# Reading a minibinder's interface with an AphA-like regulator

The target is a putative AphA-like transcriptional regulator from Insolitispirillum peregrinum.

Target sequence: MTLHTAPSPSTPCRLGERIQDVLWLMTLGAAWRGLESGEPITGSQILQAARVPSLSCSPCPDVIVACLEEMLRCDCLIGDPCQGLTITGQGKEVFARLMGEPAASLRIGAGRLAVRVRLAFLDLLDGEARCAALDALIAAAEDDLALLSTGLNESAWSGPFGGSWAVRDMASASQDLRTLGSLRSLLATAAA

The starting minibinder, 64 residues long: MSDVIDRIFRILYRLRRRFRRRPPSRDEARAIVASFRREAGPELSPDDARWFYYSFRRIIRRFL

Predicted complex (target, then binder):
């Protein structure tokens, strides 16, 4: 079954990651981990997990509840958000599909949360899917860096002080890529 | 643990189901504000209160 809230894999988007997709990944990943540990998750635990003060991009609680309601309606979750939620086989399939889709920018809007969520649950995927999901993040980081490099060369309004922040942005994007690359190398080493 | 967050979640979840198709009346809105203040007001940091405020405001249209 194809869910209407899931993004189309054939439509690349530079507007940044959609918060709904990140919430689906976070919720389904947490429910999956809870199922394996015998500890069903609650809606309040999802709210707490989505509160990331260092990112200053915390989803609105109303949006989180709406996503939970939709996941229940689509049979990706079963149970009660107040008592405990369990992922279904359908939920696992949707999770794996979303993890394997191309990532949008890791630096715009919900993308800062998205990289955390995808990495936090990467281990739930099997080896081939795990590597493919990480490669999708690496590709997005490469695109981010390339876009920043182009913008740095073409900025007409940065002024004498703006360049310092542009250099900082470039350094930050480079570190993102370096970190993801190191993780990819670790996966290759473990497979050997 | 995060008892206050759990209580607020339960209130928010119940309110979304109850008012999915119609807005609350004036009396219902006052009850919603009273519930939020009773359960959360003294225990939340200003940032957490603001975080929940916009969700409740969307339902009740003016409070926190």
């Amino acid at each position: 079954m194809t869910l209407h809230t899931a993004p189309s894999p054939s439509t690349p988007c530079r507007l940044g990651e959609r918060i709904q997709d990140v919430l689906w990944l976070m919720t389904l990943g947490a429910a999956w981990r809870g199922l394996e540990s015998g500890e069903p998750i609650t809606g309040s635990q999802i709210l707490q997990a989505a509160r990331v003060p260092s990112l200053s991009c915390s989803p609105c609680p109303d949006v989180i509840v709406a996503c939970l309601e939709e996941m229940l309606r689509c049979d990706c979750l079963i149970g009660d958000p107040c008592q405990g939620l369990t992922i279904t086989g359908q939920g696992k399939e949707v999770f794996a599909r979303l993890m394997g889709e191309p990532a949008a920018s890791l630096r715009i809007g919900a993308g800062r949360l998205a990289v955390r969520v995808r990495l936090a649950f990467l281990d739930l995927l099997d080896g081939e899917a795990r590597c493919a999901a990480l490669d999708a993040l690496i590709a997005a980081a490469e695109d981010d860096l390339a876009l920043l490099s182009t913008g740095l060369n073409e900025s007409a309004w940065s002024g004498p002080f703006g360049g310092s922040w542009a250099v900082r942005d470039m350094a930050s994007a480079s570190q993102d890529l370096r970190t993801l690359g190191s993780l990819r190398s670790l996966l290759a080493t473990a497979a050997a | 643990m995060s008892d206050v967050i759990d209580r607020i979640f339960r209130i928010l979840y119940r309110l979304r189901r109850r008012f999915r198709r119609r807005p609350p009346s004036r009396d219902e809105a006052r009850a919603i504000v009273a519930s939020f203040r009773r359960e959360a007001g003294p225990e939340l940091s200003p940032d957490d209160a603001r975080w929940f405020y916009y969700s409740f405001r969307r339902i009740i249209r003016r409070f926190l």

The site on the target combines helices and loops. Leu47, Pro61, Val65, Leu68, Pro81 and Cys82 offer a largely nonpolar surface, accompanied by polar Ser44 and Gln48, basic Arg51, and acidic Asp62 and Glu69. The binder meets it with its first and third helices.

All structures and binding effects described here are inferred by computation, and none has been measured. Each variant is made from, and compared with, the best design so far, called the baseline.

## 1. F9R, Y13K and R16N

What happens when the binder's first helix takes F9R, Y13K and R16N together?

Prediction: The modelled interface deteriorates sharply, and the starting design remains the baseline.

Binder Phe9 normally nestles among the target's Gly43, Ser44, Leu47, Val65, Leu68, Pro81 and Cys82. Binder Tyr13 rests on target Pro81, while binder Arg16 forms salt bridges with target Asp62 and Glu69. The variant cannot be placed reliably. Putting charges against a nonpolar surface is a plausible cause, though the three effects cannot be separated.

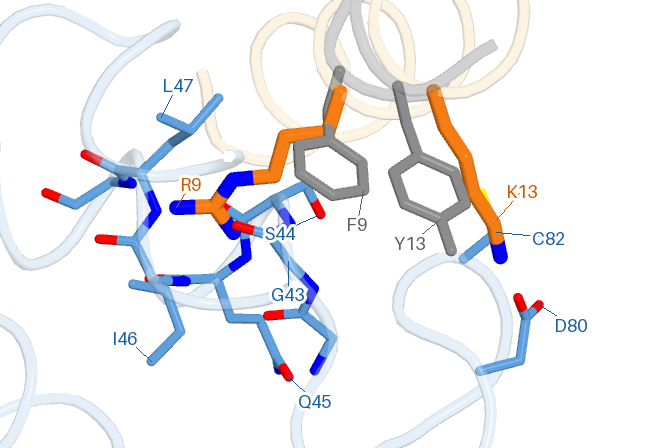
F9R and Y13K are laid onto the earlier pose near target Ser44, Leu47 and Cys82, with old side chains gray, new ones orange and target residues blue. The close-ups each come from a single predicted structure, whose polar contacts are dashed; the description keeps to bonds found in a majority of the models.

## 2. S2Q

Does S2Q, a longer polar side chain at the start of the first helix, make a difference?

Prediction: Expected affinity is essentially unchanged, and the substitution is not kept.

Binder Ser2 only grazes target Gln48, whereas glutamine reaches far enough to hydrogen-bond with both Ser44 and Gln48. Such bonds at an interface's edge may merely replace bonds to water, for little net gain.

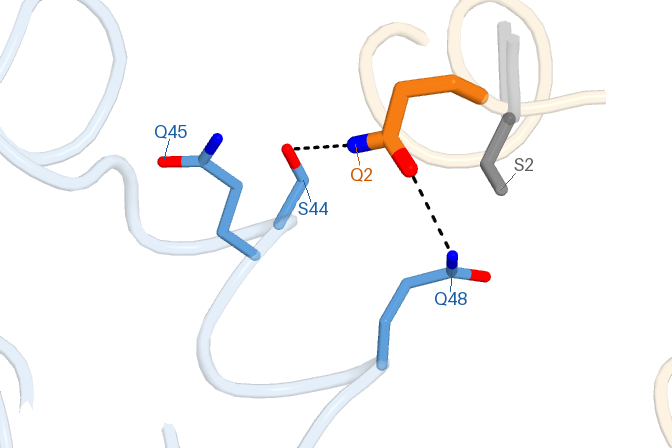
S2Q is shown with target Ser44, Gln45 and Gln48.

## 3. D6Y

One turn along the helix, what does D6Y do?

Prediction: It is expected to reduce affinity, so aspartate stays.

Binder Asp6 lies against target Ser44 and hydrogen-bonds to it. With tyrosine, no dependable binding arrangement emerges. A short carboxylate probably suits the serine in a way that a bulky ring, with its hydroxyl much farther out, cannot match.

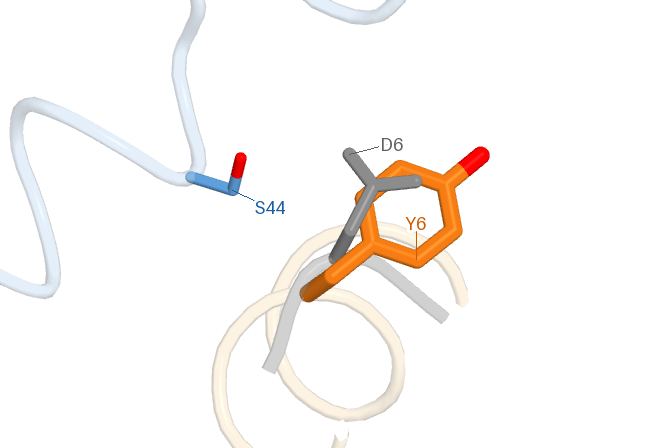
D6Y is shown beside target Ser44.

## 4. L64Q

What follows if L64Q makes the binder's terminal residue polar?

Prediction: The variant comes out about level with the baseline and is set aside.

Neither leucine nor glutamine at this loop position touches the target consistently. Elsewhere, binder Arg16 loses its close packing with target Asp62, and binder Phe52 loses contact with target Leu47 and Pro61. The contacts do not explain why these losses cost so little.

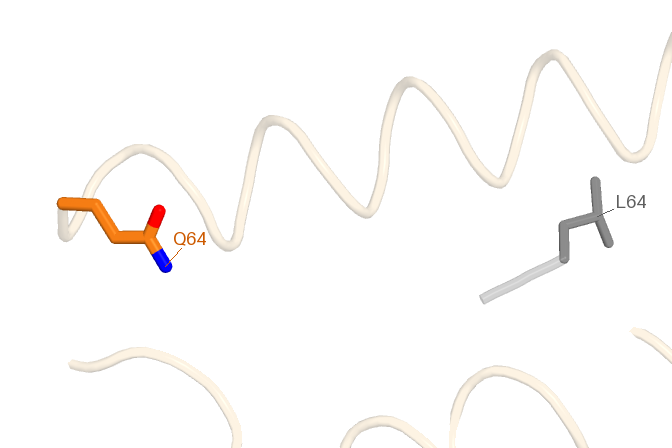
L64Q is shown with the old binder laid onto the new pose and no target residue near enough to draw.

## 5. R10M, R16N and F52Q

How does the complex respond to R10M and R16N in the first helix, with F52Q in the third?

Prediction: The combination is predicted to destabilize it severely and is dropped.

In the baseline, binder Arg10 hydrogen-bonds to the backbone of target Cys82, binder Arg16 pairs with the target's acids, and binder Phe52 covers target Leu47 and Pro61. The variant has no trustworthy pose. Methionine cannot donate that hydrogen bond, and the two amides offer neither charge nor much nonpolar surface, so any of the three could contribute.

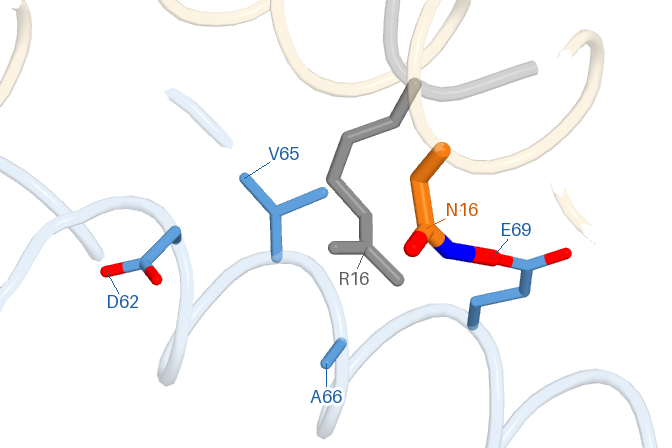
R16N is shown with target Asp62, Val65, Ala66 and Glu69.

## 6. F9Y, R20K and D48Y

What about F9Y in the first helix, R20K in the following loop and D48Y in the third helix?

Prediction: This variant comes out behind in the calculation, and the baseline holds.

Its position on the target is uncertain. F9Y adds a hydroxyl to a closely surrounded ring, and D48Y removes the charge that pairs with target Arg51. Either seems a likelier cause than R20K, since binder Arg20 only brushes target Glu69, but none is tested alone.

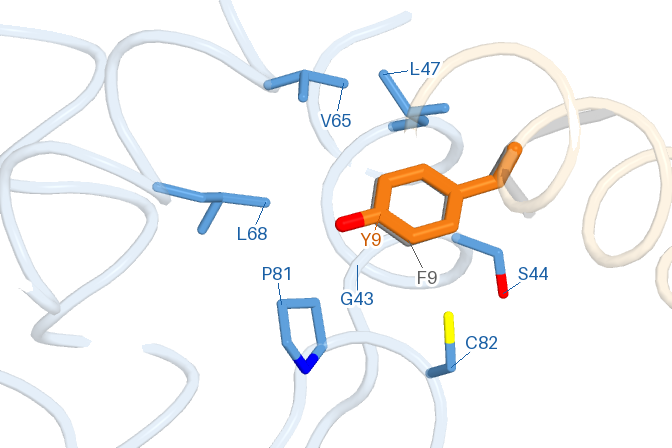
F9Y is shown among target Leu47, Val65, Leu68, Pro81 and Cys82.

## 7. I5L, R10L and R20M

Suppose the first helix takes I5L and R10L, and the loop takes R20M. Which way does binding move?

Prediction: The set is predicted to impair binding and is not adopted.

Binder Ile5 leans on target Gln48, and leucine changes the shape available for that contact. Leucine at binder position 10 cannot reproduce arginine's hydrogen bond to the target's Cys82 backbone. That loss may matter, but without a reliable model of the variant it remains a conjecture.

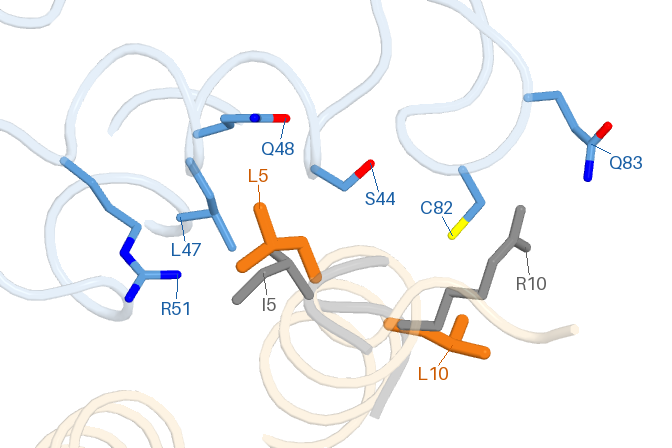
I5L and R10L are shown with target Ser44, Gln48, Cys82 and Gln83.

## 8. Y13W

What does a larger aromatic ring, Y13W, do in the first helix?

Prediction: Computed binding stays about the same, and tyrosine is retained.

Binder Tyr13 contacts target Pro81, and tryptophan extends that reach to Val65, Glu69 and Leu72. Meanwhile, binder Arg16 and Ser55 both lose packing against target Asp62. The gains and losses may cancel, a reminder to look beyond the substituted residue.

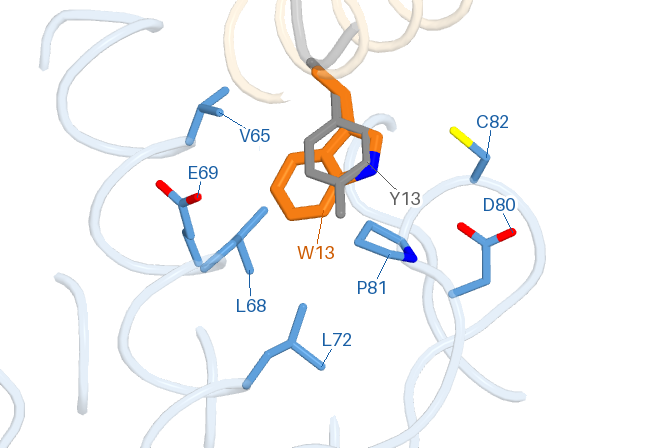
Y13W is shown with target Val65, Glu69, Leu72 and Pro81.

## 9. Y13A, R20I and R58I

How do Y13A, R20I and R58I fare, spread across both contacting helices and a loop?

Prediction: They are expected to reduce affinity greatly, and none is kept.

Alanine removes the binder ring that meets target Pro81, while R58I removes the third helix's salt bridge to target Asp62. Binder Arg20 has little contact to lose. No convincing complex forms in the model, perhaps because both helices give up a hold at once.

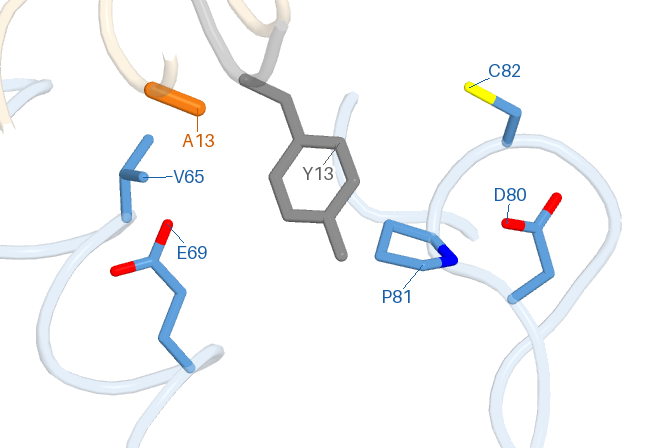
Y13A is shown near target Val65, Glu69 and Pro81.

## 10. F52M

What happens when F52M exchanges one nonpolar side chain for another in the third helix?

Prediction: The modelled interface deteriorates, leaving the baseline as it is.

Binder Phe52 sits against target Leu47 and Pro61, and the methionine variant finds no well-defined placement. Nonpolar character alone is apparently insufficient here. Methionine's flexible, unbranched chain may provide a less definite shape for the target to meet.

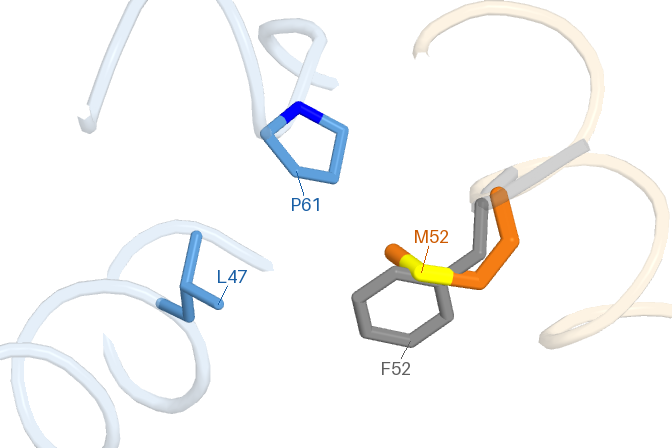
F52M is shown with target Leu47 and Pro61.

## 11. Y13E

And if Y13E puts an acid into the first helix?

Prediction: The variant falls far behind in the calculation and is discarded.

Glutamate removes the binder's ring from target Pro81 and brings negative charge near target Glu69 and Asp80. The binding geometry becomes uncertain, so lost packing and repulsion are both inferences. Since tryptophan is tolerated here, the position appears to prefer an aromatic side chain.

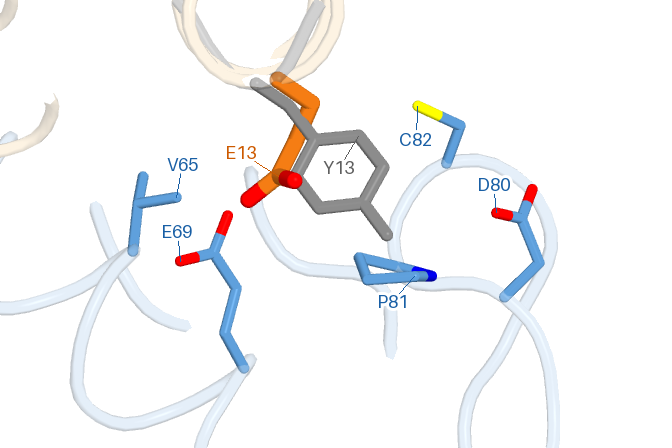
Y13E is laid onto the earlier pose near target Glu69, Asp80 and Pro81.

## 12. R20K, F52L and S55G

What comes of combining R20K in the loop with F52L and S55G in the third helix?

Prediction: The modelled interface improves greatly, and all three substitutions enter the new baseline.

Binder Lys20 has no persistent target contact. Binder Leu52 keeps target Leu47 but gives up Pro61. Binder Ser55 had pressed against target Pro61 and Asp62, hydrogen-bonding to the latter's backbone, whereas glycine only skims these residues and Cys60. Packing against target Asp62 is gained by binder Arg58 and lost by binder Arg16.

These mostly diminished contacts do not readily explain the gain. Smaller side chains may let the helix settle more comfortably around target Pro61, but no single substitution can take the credit.

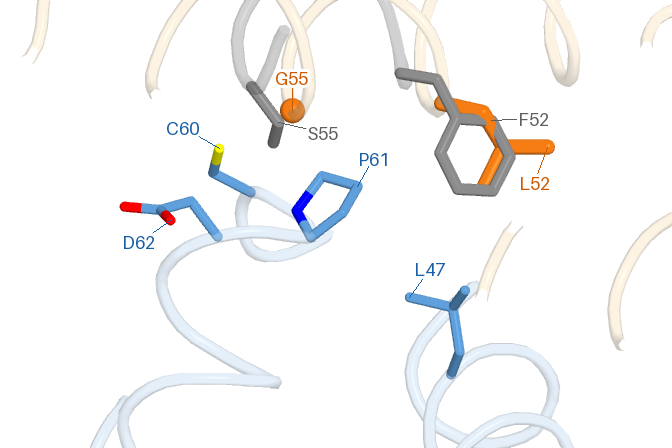
S55G and F52L are shown with target Leu47, Cys60, Pro61 and Asp62.

## 13. S2K, L12Y and L52P

On this baseline, what is the effect of S2K and L12Y in the first helix, plus L52P in the third?

Prediction: Together they are predicted to impair binding severely, so they are left out.

Binder Leu12 fits against target Pro61 and Val65, and binder Leu52 against target Leu47, while binder Ser2 is peripheral. The variant cannot be positioned with confidence. Tyrosine could crowd the interface, and proline, which lacks a backbone amide hydrogen, could disrupt the third helix.

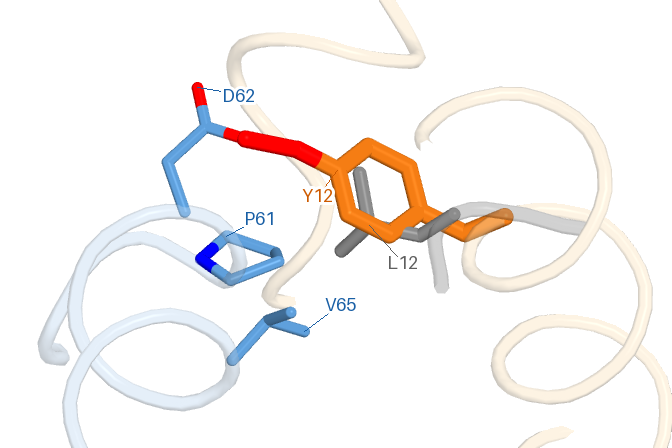
L12Y is shown with target Pro61, Asp62 and Val65.

## 14. L12W

What does L12W do by itself in the first helix?

Prediction: It is predicted to destabilize the complex markedly, and leucine stays.

Leucine's contacts with target Pro61 and Val65 give way to an unresolved pose. Tryptophan is also hydrophobic, so size or shape is the likely problem. Limited room at binder position 12 would fit the result of the tyrosine-containing variant too.

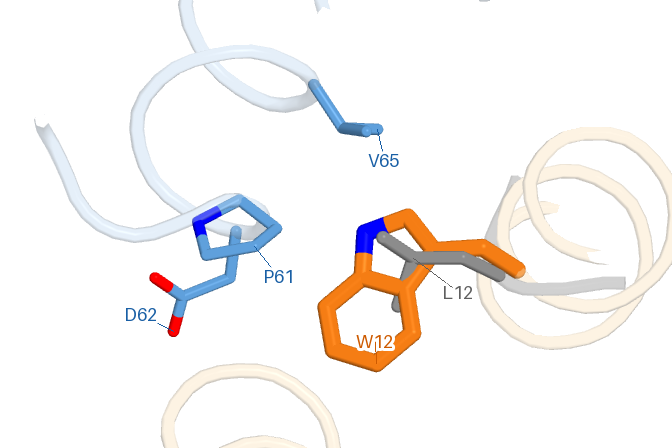
L12W is shown beside target Pro61, Asp62 and Val65.

## 15. I5P, R10Q and G55Y

Where do I5P and R10Q in the first helix, with G55Y in the third, leave the design?

Prediction: Expected affinity drops steeply, and the baseline is unchanged.

No credible placement emerges, and each substitution offers a possible reason. Proline may distort the helix where binder Ile5 meets target Gln48. Glutamine may fall short of the target's Cys82 backbone, and tyrosine adds a large ring where binder Gly55 passes target Pro61.

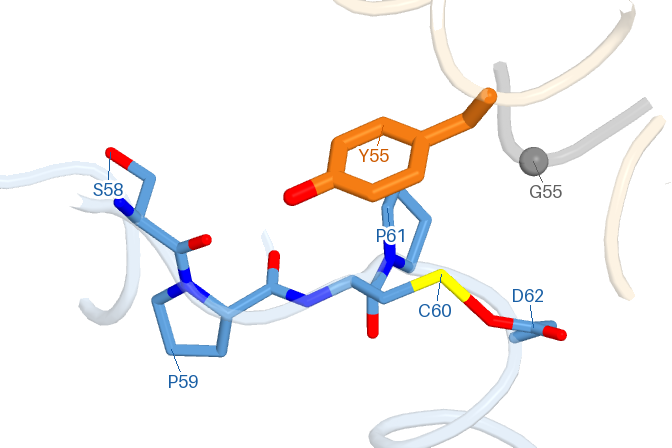
G55Y is shown with the target stretch from Ser58 to Asp62.

## 16. R16Y

What happens when R16Y trades a charge for a ring in the first helix?

Prediction: The substitution is expected to enhance affinity, and it joins the baseline.

Binder Arg16 forms salt bridges with target Asp62 and Glu69 and lies along Val65, Ala66 and Glu69. Tyrosine keeps that packing without the bridges. Nearby, binder Tyr13 gains a hydrogen bond to target Glu69 and contacts with Glu69 and Cys82, although binder Phe9 loses target Val65.

The salt bridges thus appear dispensable. A rigid ring may cover this surface at a lower cost in shed water, while helping its neighbour engage. Asparagine, tried only in combinations, would offer much less coverage.

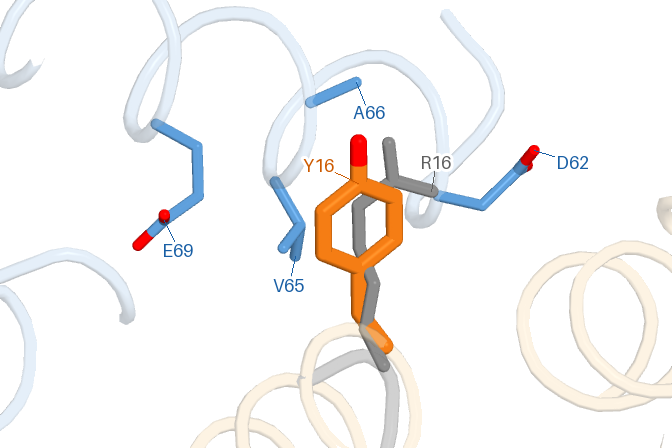
R16Y is shown with target Asp62, Val65, Ala66 and Glu69.

## 17. Y13W, P23R and I59V

How does Y13W behave now, alongside P23R in the loop and I59V in the third helix?

Prediction: The variant comes out behind in the model and is not carried forward.

Binder Trp13 adds contacts with target Val65 and Leu72 but loses tyrosine's hydrogen bond to Glu69. Binder Arg17 also loses touch with that glutamate. Binder Val59 still meets target Asp62, and binder position 23 makes no lasting contact either way. A looser hold on target Glu69 could explain the contrast with the earlier, neutral Y13W, but the other substitutions might also affect the binder's fold.

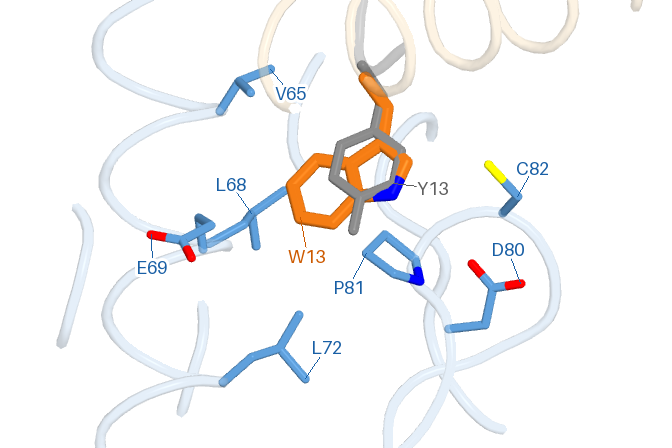
Y13W is shown with target Val65, Glu69, Leu72, Pro81 and Cys82.

## What does this target want from a binder?

The best design carries R16Y, R20K, F52L and S55G. It comes out far ahead of the start in the prediction, with a confidently modelled interface.

Final sequence: MSDVIDRIFRILYRLYRRFKRRPPSRDEARAIVASFRREAGPELSPDDARWLYYGFRRIIRRFL

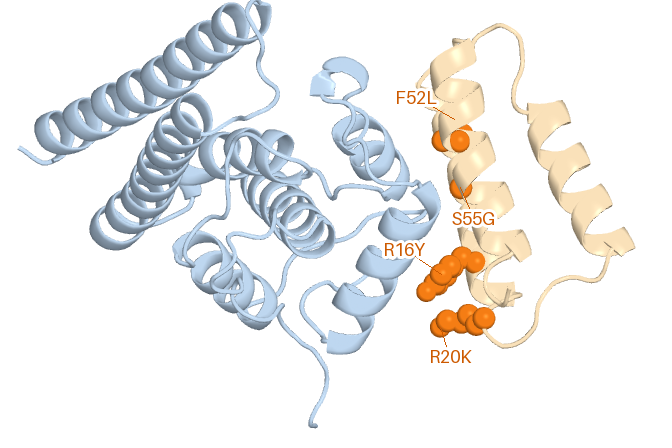
The whole final complex is shown with the target pale blue, the binder pale orange and the side chains that differ from the start as orange spheres.

On the binder's first helix, the predictions favor a largely nonpolar, aromatic face: Phe9 among target Leu47, Leu68 and Pro81, a modestly sized Leu12 against target Pro61 and Val65, and Tyr13 and Tyr16 around target Glu69. Hydrogen bonds flank this face, from binder Asp6 to target Ser44 and from binder Arg10 to the target's Cys82 backbone. In the final model, binder Lys20 also pairs with target Glu69.

On the third helix, they favor leucine at 52 and glycine at 55, a preference seen only jointly and with R20K. Binder Trp51, never varied, spans target Leu47, Arg51, Ser58 and Pro61. Binder Asp48 and Arg58 supply complementary charges for target Arg51 and Asp62, respectively.

Single substitutions argue against tyrosine at binder position 6, tryptophan at 12, glutamate at 13 and methionine at 52. Combined ones suggest, less firmly, avoiding charge at 9, bulk at 55 and proline within either helix. Overall, the predictions favor side chains that fit the available space over those that simply add contacts.